Antibody Fv variants against a Negativicutes phage tail assembly protein

The target is a phage tail assembly protein from Negativicutes (its residues carry no prefix): MKEKENELVNAEIVDQENILHLTTPLPNGQTEIYFDFAKLNGYALLACMSQAKKKDKLMTVPALSMEYQAMVAAAAAKMKYDDILNLSGPDFMAACLKAQNFLLPKEP

The starting Fv (heavy chain H: and light chain L:, each numbered sequentially) is: VH: QVQLVQSGAEVKKPGASVKVSCKAFGYTLTYSLVHWVRQAPGQGLEWVGWILFSGGITRYAQKFQGRVTMTRDTSISTAYMELSRLRSDDTAVYYCARAGLRGYPFFPSWGQGTMVTVSS VL: DIQMTQSPSSVSASVGDRVTIACQASQYIFFLLNWYQQRPGKAPQLLIYAAITLASGVPSRFSGSGSGTDFTLTINSLQPEDFATYYCQQLNSYGSTFGGGTKLEIK

Folding the sequences together gives this model.
């Protein structure tokens, strides 16, 4: 009981912004992706932005660019950009939205 | 609940400009995109563009490039859309709509609409 | 630009009927599709966002389905207040496109 309760509380804290529960498992059978956004510093984010600008010619607000979001998600997950692109459509969009939520301020 | 209140109906001659306002009540637009959508009489909805309220960055539909200007006044929580070189086929109801910056994009709140009539 | 093709353009149905409205995108849009209801003389109102999620206060007789390019709005057990025009919308950070609308007429 206490171990399950502590596990649920810890999962809730982590799951709110950092874990994607995949609708389609990865080829290796993995069913979750962890995004360590807090470890990304300004250099990492600017590197993602430089790469995203090469692919997203329509970019006007970087934090709203799906290319930038995907690159930030990949960096936070310690995955290749192509691995994020190879997710199912729903899982890919969910990963992008988690990156978007990290990059933009929460509405009060 | 966000309330968006738009300026009143306008009647204009071809070649003139119109500026429509959209003021938010009970809500700050700081964390929002303000979109503009028009609807000609008996026709469907047509997206005009958006403005990022906090920074003033804009994006316009290609059809309106060069004729539309979107601005805002942060001190009074008001967004504006100005359409120049009006033609009779610009006759429409012009709506503002708010979208949040985070999460999935949709328009939960719309203004009441502003009828703009362009006639000789 | 992404084209949104909505069908049918109009439909007549009786109270209690099940009605299905289709929307097709010219390119893959994931689940970035919303549905709006517009009653005559009123601004549009959000019904469904993210293809399947009901907006707050929307009756459960409305449902959405689809992803990618093919989407549907379904009204189960049609009510008299459902007489309106329905629009699908593709919306992302770059812009938006609406379908042409479906006018629902109650017999």
């Amino acid at each position: 009981m206490k171990e399950k309760e502590n596990e649920l509380v810890n999962a809730e804290i982590v799951d709110q912004e950092n874990i994607l529960h995949l609708t389609t498992p990865l080829p290796n059978g993995q069913t979750e992706i962890y995004f360590d956004f807090a470890k990304l510093n300004g250099y990492a984010l600017l590197a993602c932005m430089s790469q995203a600008k090469k692919k997203d010619k329509l970019m006007t607000v970087p934090a709203l660019s799906m290319e930038y979001q995907a690159m930030v998600a990949a960096a936070a997950a310690k995955m290749k950009y192509d691995d994020i692109l190879n997710l199912s459509g729903p899982d890919f969009m969910a990963a992008c939205l988690k990156a978007q939520n990290f990059l933009l301020p929460k509405e009060p | 609940q966000v309330q968006l209140v738009q300026s009143g109906a306008e009647v204009k001659k071809p070649g003139a400009s119109v500026k429509v306002s959209c003021k938010a009540f009970g809500y700050t637009l700081t964390y929002s995109l303000v979109h503009w959508v028009r609807q000609a009489p008996g026709q469907g909805l047509e997206w005009v563009g958006w403005i990022l309220f906090s920074g003033g960055i804009t994006r316009y539909a290609q059809k309106f490039q060069g004729r539309v200007t979107m601005t805002r006044d942060t001190s009074i929580s008001t967004a504006y859309m100005e359409l120049s070189r009006l033609r009779s086929d610009d006759t429409a109801v012009y709506y503002c709509a708010r979208a949040g910056l985070r999460g999935y994009p949709f328009f939960p709140s719309w203004g009441q609409g502003t009828m703009v009539t362009v006639s000789s | 630009d992404i084209q949104m093709t909505q069908s049918p353009s109009s439909v007549s149905a009786s109270v209690g009927d099940r009605v299905t409205i289709a929307c097709q995108a010219s390119q893959y849009i994931f689940f970035l599709l919303n549905w709006y209801q517009q009653r005559p003389g009123k601004a549009p109102q959000l019904l469904i966002y993210a293809a399947i999620t009901l907006a707050s206060g929307v009756p459960s007789r409305f449902s959405g389905s689809g992803s990618g390019t093919d989407f549907t709005l379904t009204i189960n057990s049609l009510q008299p207040e459902d007489f309106a025009t329905y629009y699908c919308q593709q919306l992302n950070s770059y812009g938006s496109t609406f379908g042409g609308g479906t006018k629902l007429e109650i017999k």

All structures here are computed models, and the binding outcomes drawn from them are predictions, not measurements.

The first step is L:Ser93→Glu in CDR-L3. The starting Fv has no reliable pose, so we cannot say what the serine touches. With this substitution we see tighter predicted binding, and the variant becomes the reference, the best design so far, on which the next step builds. The glutamate lies against Leu64 and Ser65 and hydrogen-bonds to the Met66 backbone, which apparently outweighs the like charge of nearby Asp56.

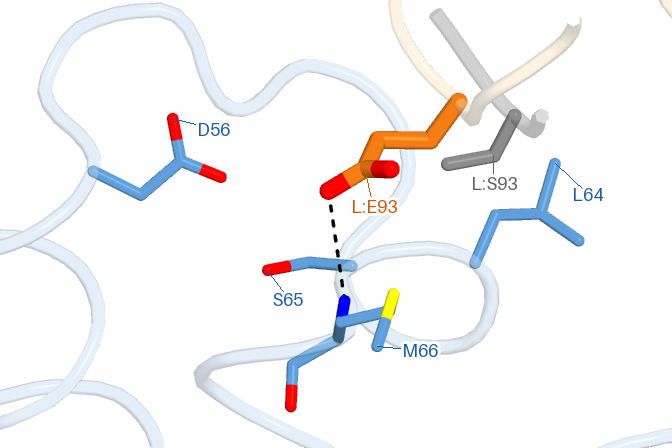
L:Ser93→Glu beside Asp56, Leu64, Ser65 and Met66, with the old side chain gray, the new one orange and target residues blue. In every panel, a dashed line is a polar contact in that particular model; the text goes by what most predictions agree on, which may be fewer bonds.

Next come H:Arg102→Trp and H:Gly103→Leu in CDR-H3. The arginine hydrogen-bonds to Asn101 and rests against Leu104 and Lys106, while the glycine backbone bonds to Gln100. Predicted affinity falls far below the reference, and the pair is dropped. No dependable pose remains. Two bulky hydrophobic groups may disrupt this polar contact, though their effects cannot be separated.

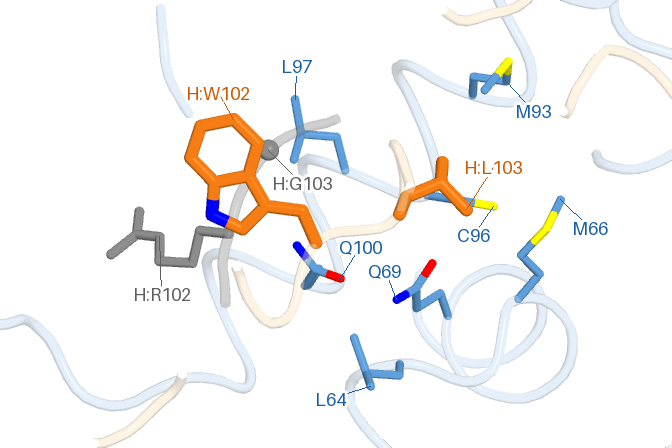
H:Arg102→Trp and H:Gly103→Leu, with target residues including Met93, Leu97 and Gln100.

H:Ile57→Leu alters a CDR-H2 contact with Val61, and its companion H:Leu101→Ile a CDR-H3 residue that grazes Leu64, Gln100 and Leu104. In the modelled complex the pair is strongly affinity-reducing, and neither is kept. The pose becomes uncertain. Both substitutions only move a branch point, so shape probably matters at one or both sites.

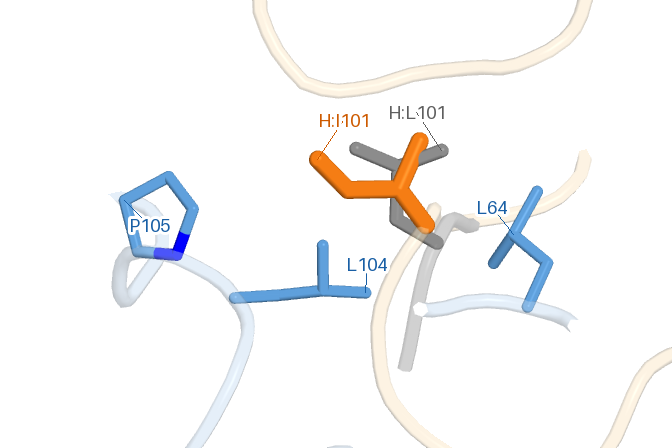
H:Leu101→Ile with Leu64, Leu104 and Pro105.

L:Tyr94→Ser replaces a CDR-L3 ring that lies against Asp56 and Leu58 and hydrogen-bonds to the aspartate. If we introduce it, predicted binding loosens, so the tyrosine stays. The variant cannot be placed reliably. Serine retains a hydroxyl but presumably lacks the reach for Asp56 and the surface to cover Leu58.

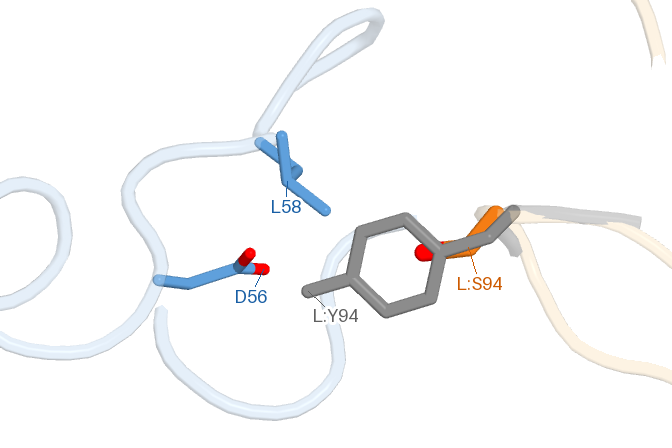
L:Tyr94→Ser with Asp56 and Leu58.

The next step pairs H:Arg102→Leu, at the contact with Asn101, Leu104 and Lys106, with L:Ile52→Ser, at a CDR-L2 position lacking a stable partner. Computed affinity is greatly diminished, and the reference stands. No convincing pose emerges. Losing a hydrogen-bonding side chain at H:102 is the likelier cause, although the light-chain substitution may contribute.

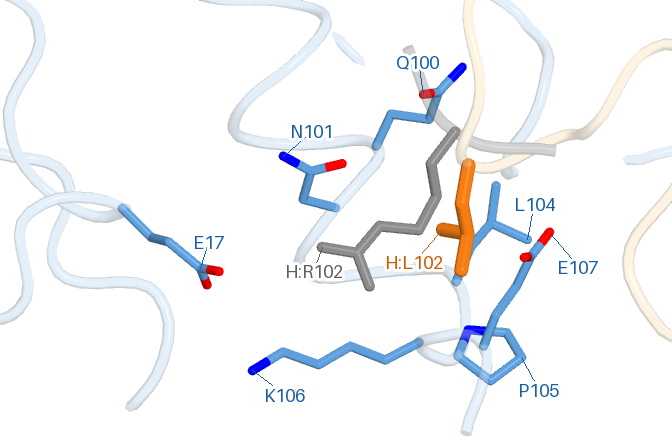
H:Arg102→Leu laid onto the reference pose, near Asn101, Leu104 and Lys106.

L:Phe31→Thr exchanges a CDR-L1 ring resting on Pro90 for a small polar group. The model makes this an affinity-enhancing change, and it joins the reference. The threonine makes no persistent contact, so new interactions do not explain the gain. Less bulk may simply let the loop settle better.

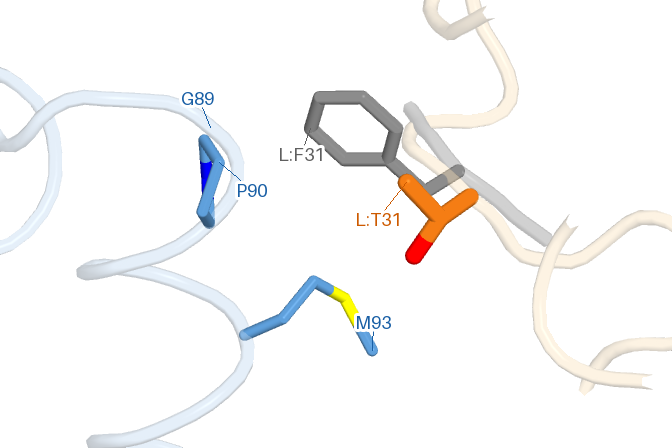
L:Phe31→Thr with Gly89, Pro90 and Met93.

Next door, L:Phe30→Tyr adds a hydroxyl to a ring nestled among Met66, Gly89, Phe92 and Met93. Here we see much looser predicted binding, and phenylalanine is retained. There is no trustworthy pose to inspect, but this largely nonpolar patch may have neither room nor a partner for a hydroxyl at the ring's tip.

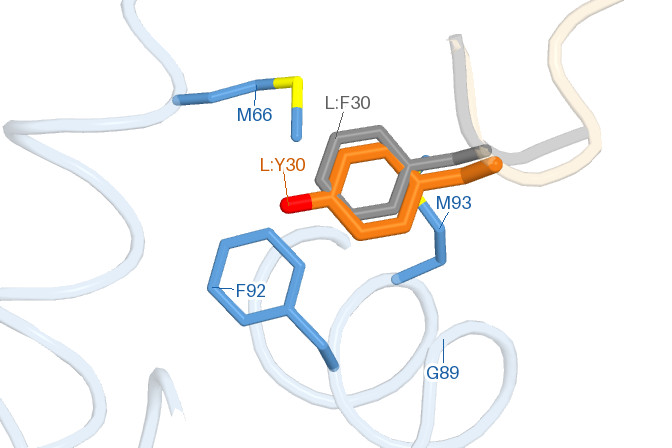
L:Phe30→Tyr laid onto the reference pose, among Met66, Gly89, Phe92 and Met93.

H:Gly100→Arg puts a long cationic side chain at a CDR-H3 position with no lasting target contact. Predicted affinity improves over the reference, and the arginine is carried forward. It forms a salt bridge with Glu107, and neighboring H:Leu101 now sits against Leu64. Charge pairing near the target's C-terminus is a plausible source of the gain.

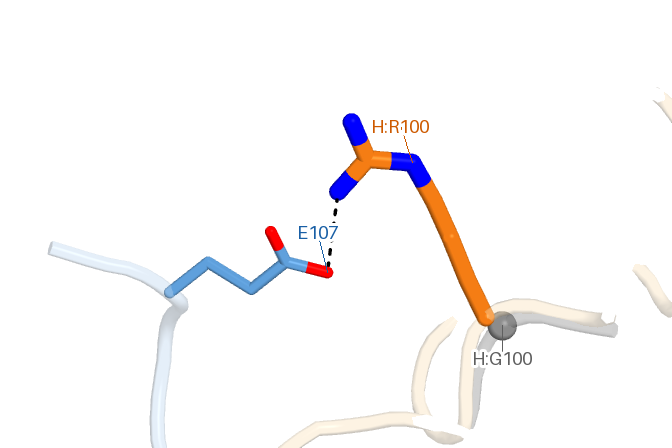
H:Gly100→Arg with Glu107.

L:Tyr28→Arg and L:Tyr94→Leu come together. The first tyrosine, in CDR-L1, only brushes Gly89, while the second engages Asp56 and Leu58. The combination is computed to be affinity-reducing and is set aside. L:Arg28 finds no regular partner, and L:Leu94 keeps Leu58 but loses Asp56. Elsewhere, new packing on Leu58, Pro90 and Met66 accompanies three losses: H:Tyr31 against Pro105, the salt bridge from H:Arg98 to Glu107, and the bond from L:Glu93 to Met66. Given the serine result, I suspect L:94, though this step does not isolate it.

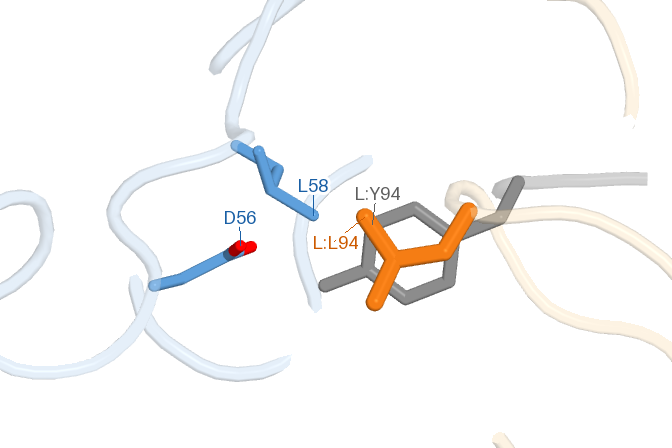
L:Tyr94→Leu with Asp56 and Leu58.

H:Tyr104→Trp enlarges a CDR-H3 ring lying on Met93 and Leu97, while L:Glu93→Asp shortens the side chain that reaches Leu64, Ser65 and Met66. With both introduced, modelled binding is looser, and the reference is unchanged. Tryptophan touches only Met93. Aspartate keeps Leu64 and remains near the like-charged Asp56, but gives up Ser65 and the Met66 backbone bond. Either set of losses could account for the decline.

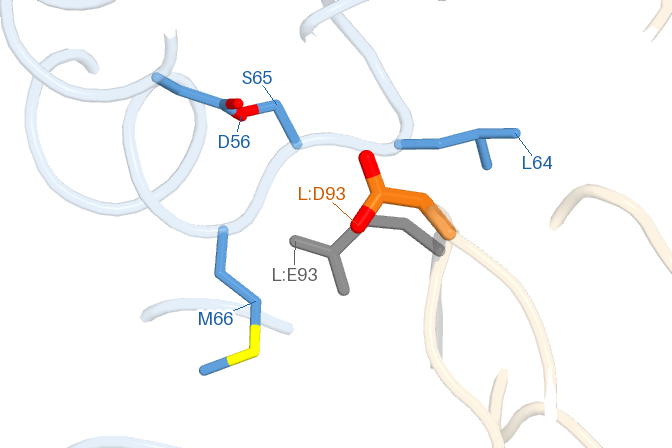
L:Glu93→Asp with Asp56, Leu64, Ser65 and Met66.

L:Thr31→Phe restores the original ring where threonine now just skims Met93. Predicted affinity is diminished, so threonine stays. The phenylalanine contacts both Pro90 and Met93, yet the added packing does not pay. This agrees with the earlier comparison and suggests that the ring carries a cost the contacts do not reveal.

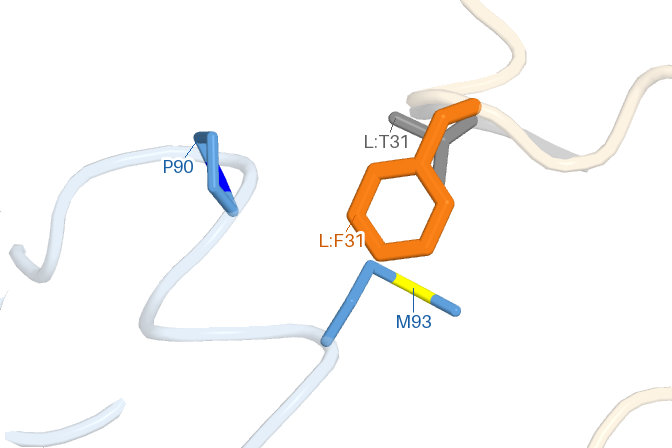
L:Thr31→Phe with Pro90 and Met93.

In CDR-H2, H:Arg59→Phe replaces a side chain that hydrogen-bonds to Thr60 and the Leu58 backbone. In the modelled complex it is roughly affinity-neutral, and the reference keeps arginine. The ring leans on Thr60 instead. Packing may compensate for the lost bonds, or those bonds may be worth little in competition with water.

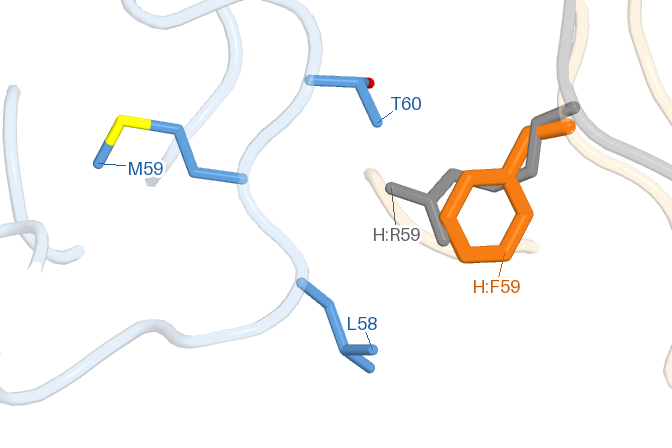
H:Arg59→Phe with Leu58, Met59 and Thr60.

H:Gly55→Glu in CDR-H2 and H:Phe106→Arg in CDR-H3 add charges at two positions without consistent target contacts. Together they give tighter predicted binding, and both enter the reference. Neither new side chain engages the target steadily, and H:Leu101 loses its packing on Leu64, so the contacts leave this gain unexplained. Loop conformation or longer-range electrostatics could be involved, through either substitution.

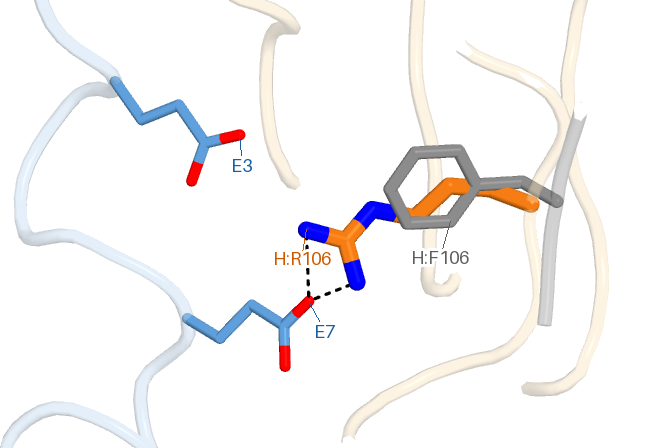
H:Phe106→Arg with Glu3 and Glu7.

H:Arg102→His changes a residue that now lies along Asn101, Leu104 and Lys106. Predicted affinity is about level with the reference, which stays as it is. Histidine hydrogen-bonds to Asn101 and the Pro105 backbone and touches Leu104 and Glu107, while H:Leu101 regains Leu64. A compact polar ring can apparently stand in for arginine here.

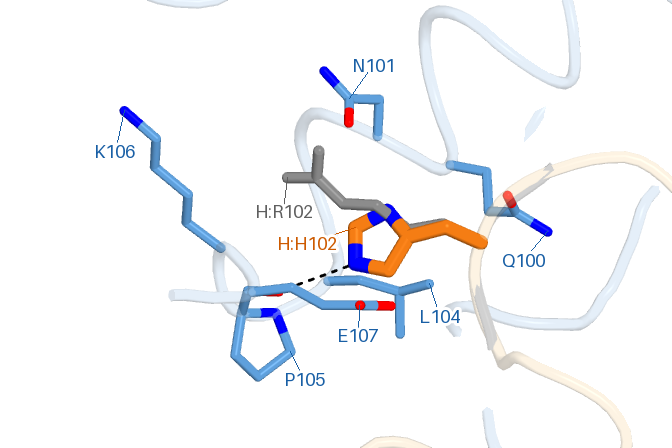
H:Arg102→His with Asn101, Leu104, Pro105, Lys106 and Glu107.

L:Phe30→Thr trims the side chain sitting on Met66, Phe92 and Met93. This is computed to be an essentially affinity-neutral change and is not adopted. Threonine keeps Phe92 and Met93, while L:Tyr28 bonds to the Gly89 backbone, L:Thr31 meets Pro90 and H:Leu101 meets Leu64. These additions may offset losing Met66. The site seems to accept a shorter side chain more readily than a longer one, though tyrosine was tried on an earlier reference.

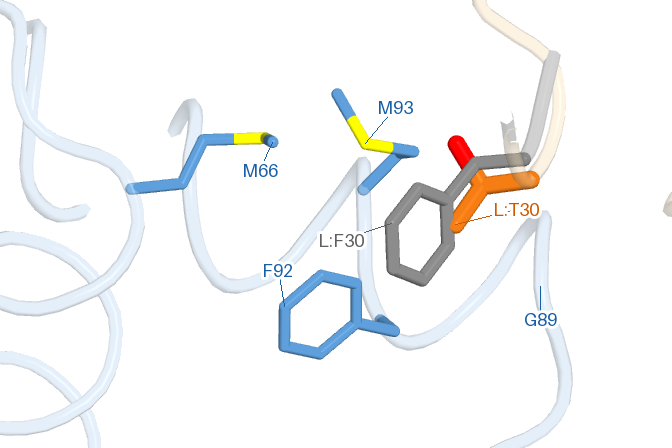
L:Phe30→Thr with Met66, Gly89, Phe92 and Met93.

The best design overall carries L:Ser93→Glu, L:Phe31→Thr, H:Gly100→Arg, H:Gly55→Glu and H:Phe106→Arg. Its predicted binding is far better than that of the start, with moderate confidence in the modelled interface. Its sequence is: VH: QVQLVQSGAEVKKPGASVKVSCKAFGYTLTYSLVHWVRQAPGQGLEWVGWILFSEGITRYAQKFQGRVTMTRDTSISTAYMELSRLRSDDTAVYYCARARLRGYPRFPSWGQGTMVTVSS VL: DIQMTQSPSSVSASVGDRVTIACQASQYIFTLLNWYQQRPGKAPQLLIYAAITLASGVPSRFSGSGSGTDFTLTINSLQPEDFATYYCQQLNEYGSTFGGGTKLEIK

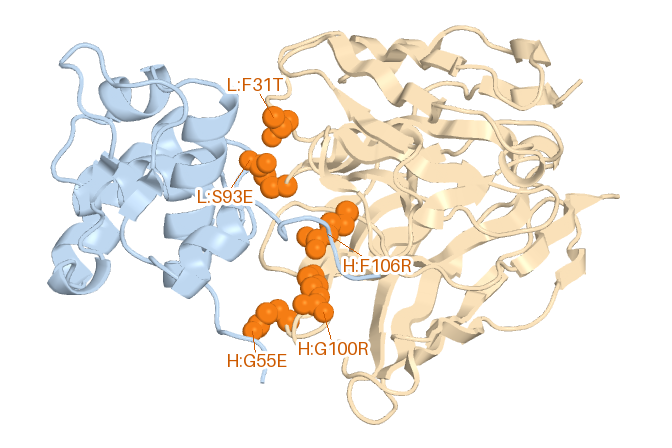
The whole final complex, with the target pale blue, the binder pale orange and side chains that differ from the start as orange spheres.

The predictions favor a binder that covers the target's nonpolar surface with well-fitted hydrophobic side chains: H:Leu52 and H:Ile57 on Val61, H:Leu33 on Leu64, H:Tyr104 on Val9, Met93 and Leu97, and L:Phe30 and L:Leu32 around Met93. Alongside these they favor polar groups with enough reach, namely glutamate at L:93 for the Met66 backbone and tyrosine at L:94 for Asp56. Toward the target's C-terminus, H:Gly103 offers its backbone to Gln100, H:102 takes arginine or histidine, and H:Tyr31 covers Pro105, Glu107 and Pro108. Arginine is favored at H:100, although in the final model it is H:Arg98 that bridges to Glu107.

The models tolerate phenylalanine at H:59 and threonine at L:30, but disfavor tyrosine at L:30, phenylalanine at L:31 and loss of the L:94 ring. On the weaker evidence of paired substitutions, they also argue against large hydrophobic residues at H:102 and H:103, altered branching at H:57 and H:101, and tryptophan at H:104 with aspartate at L:93.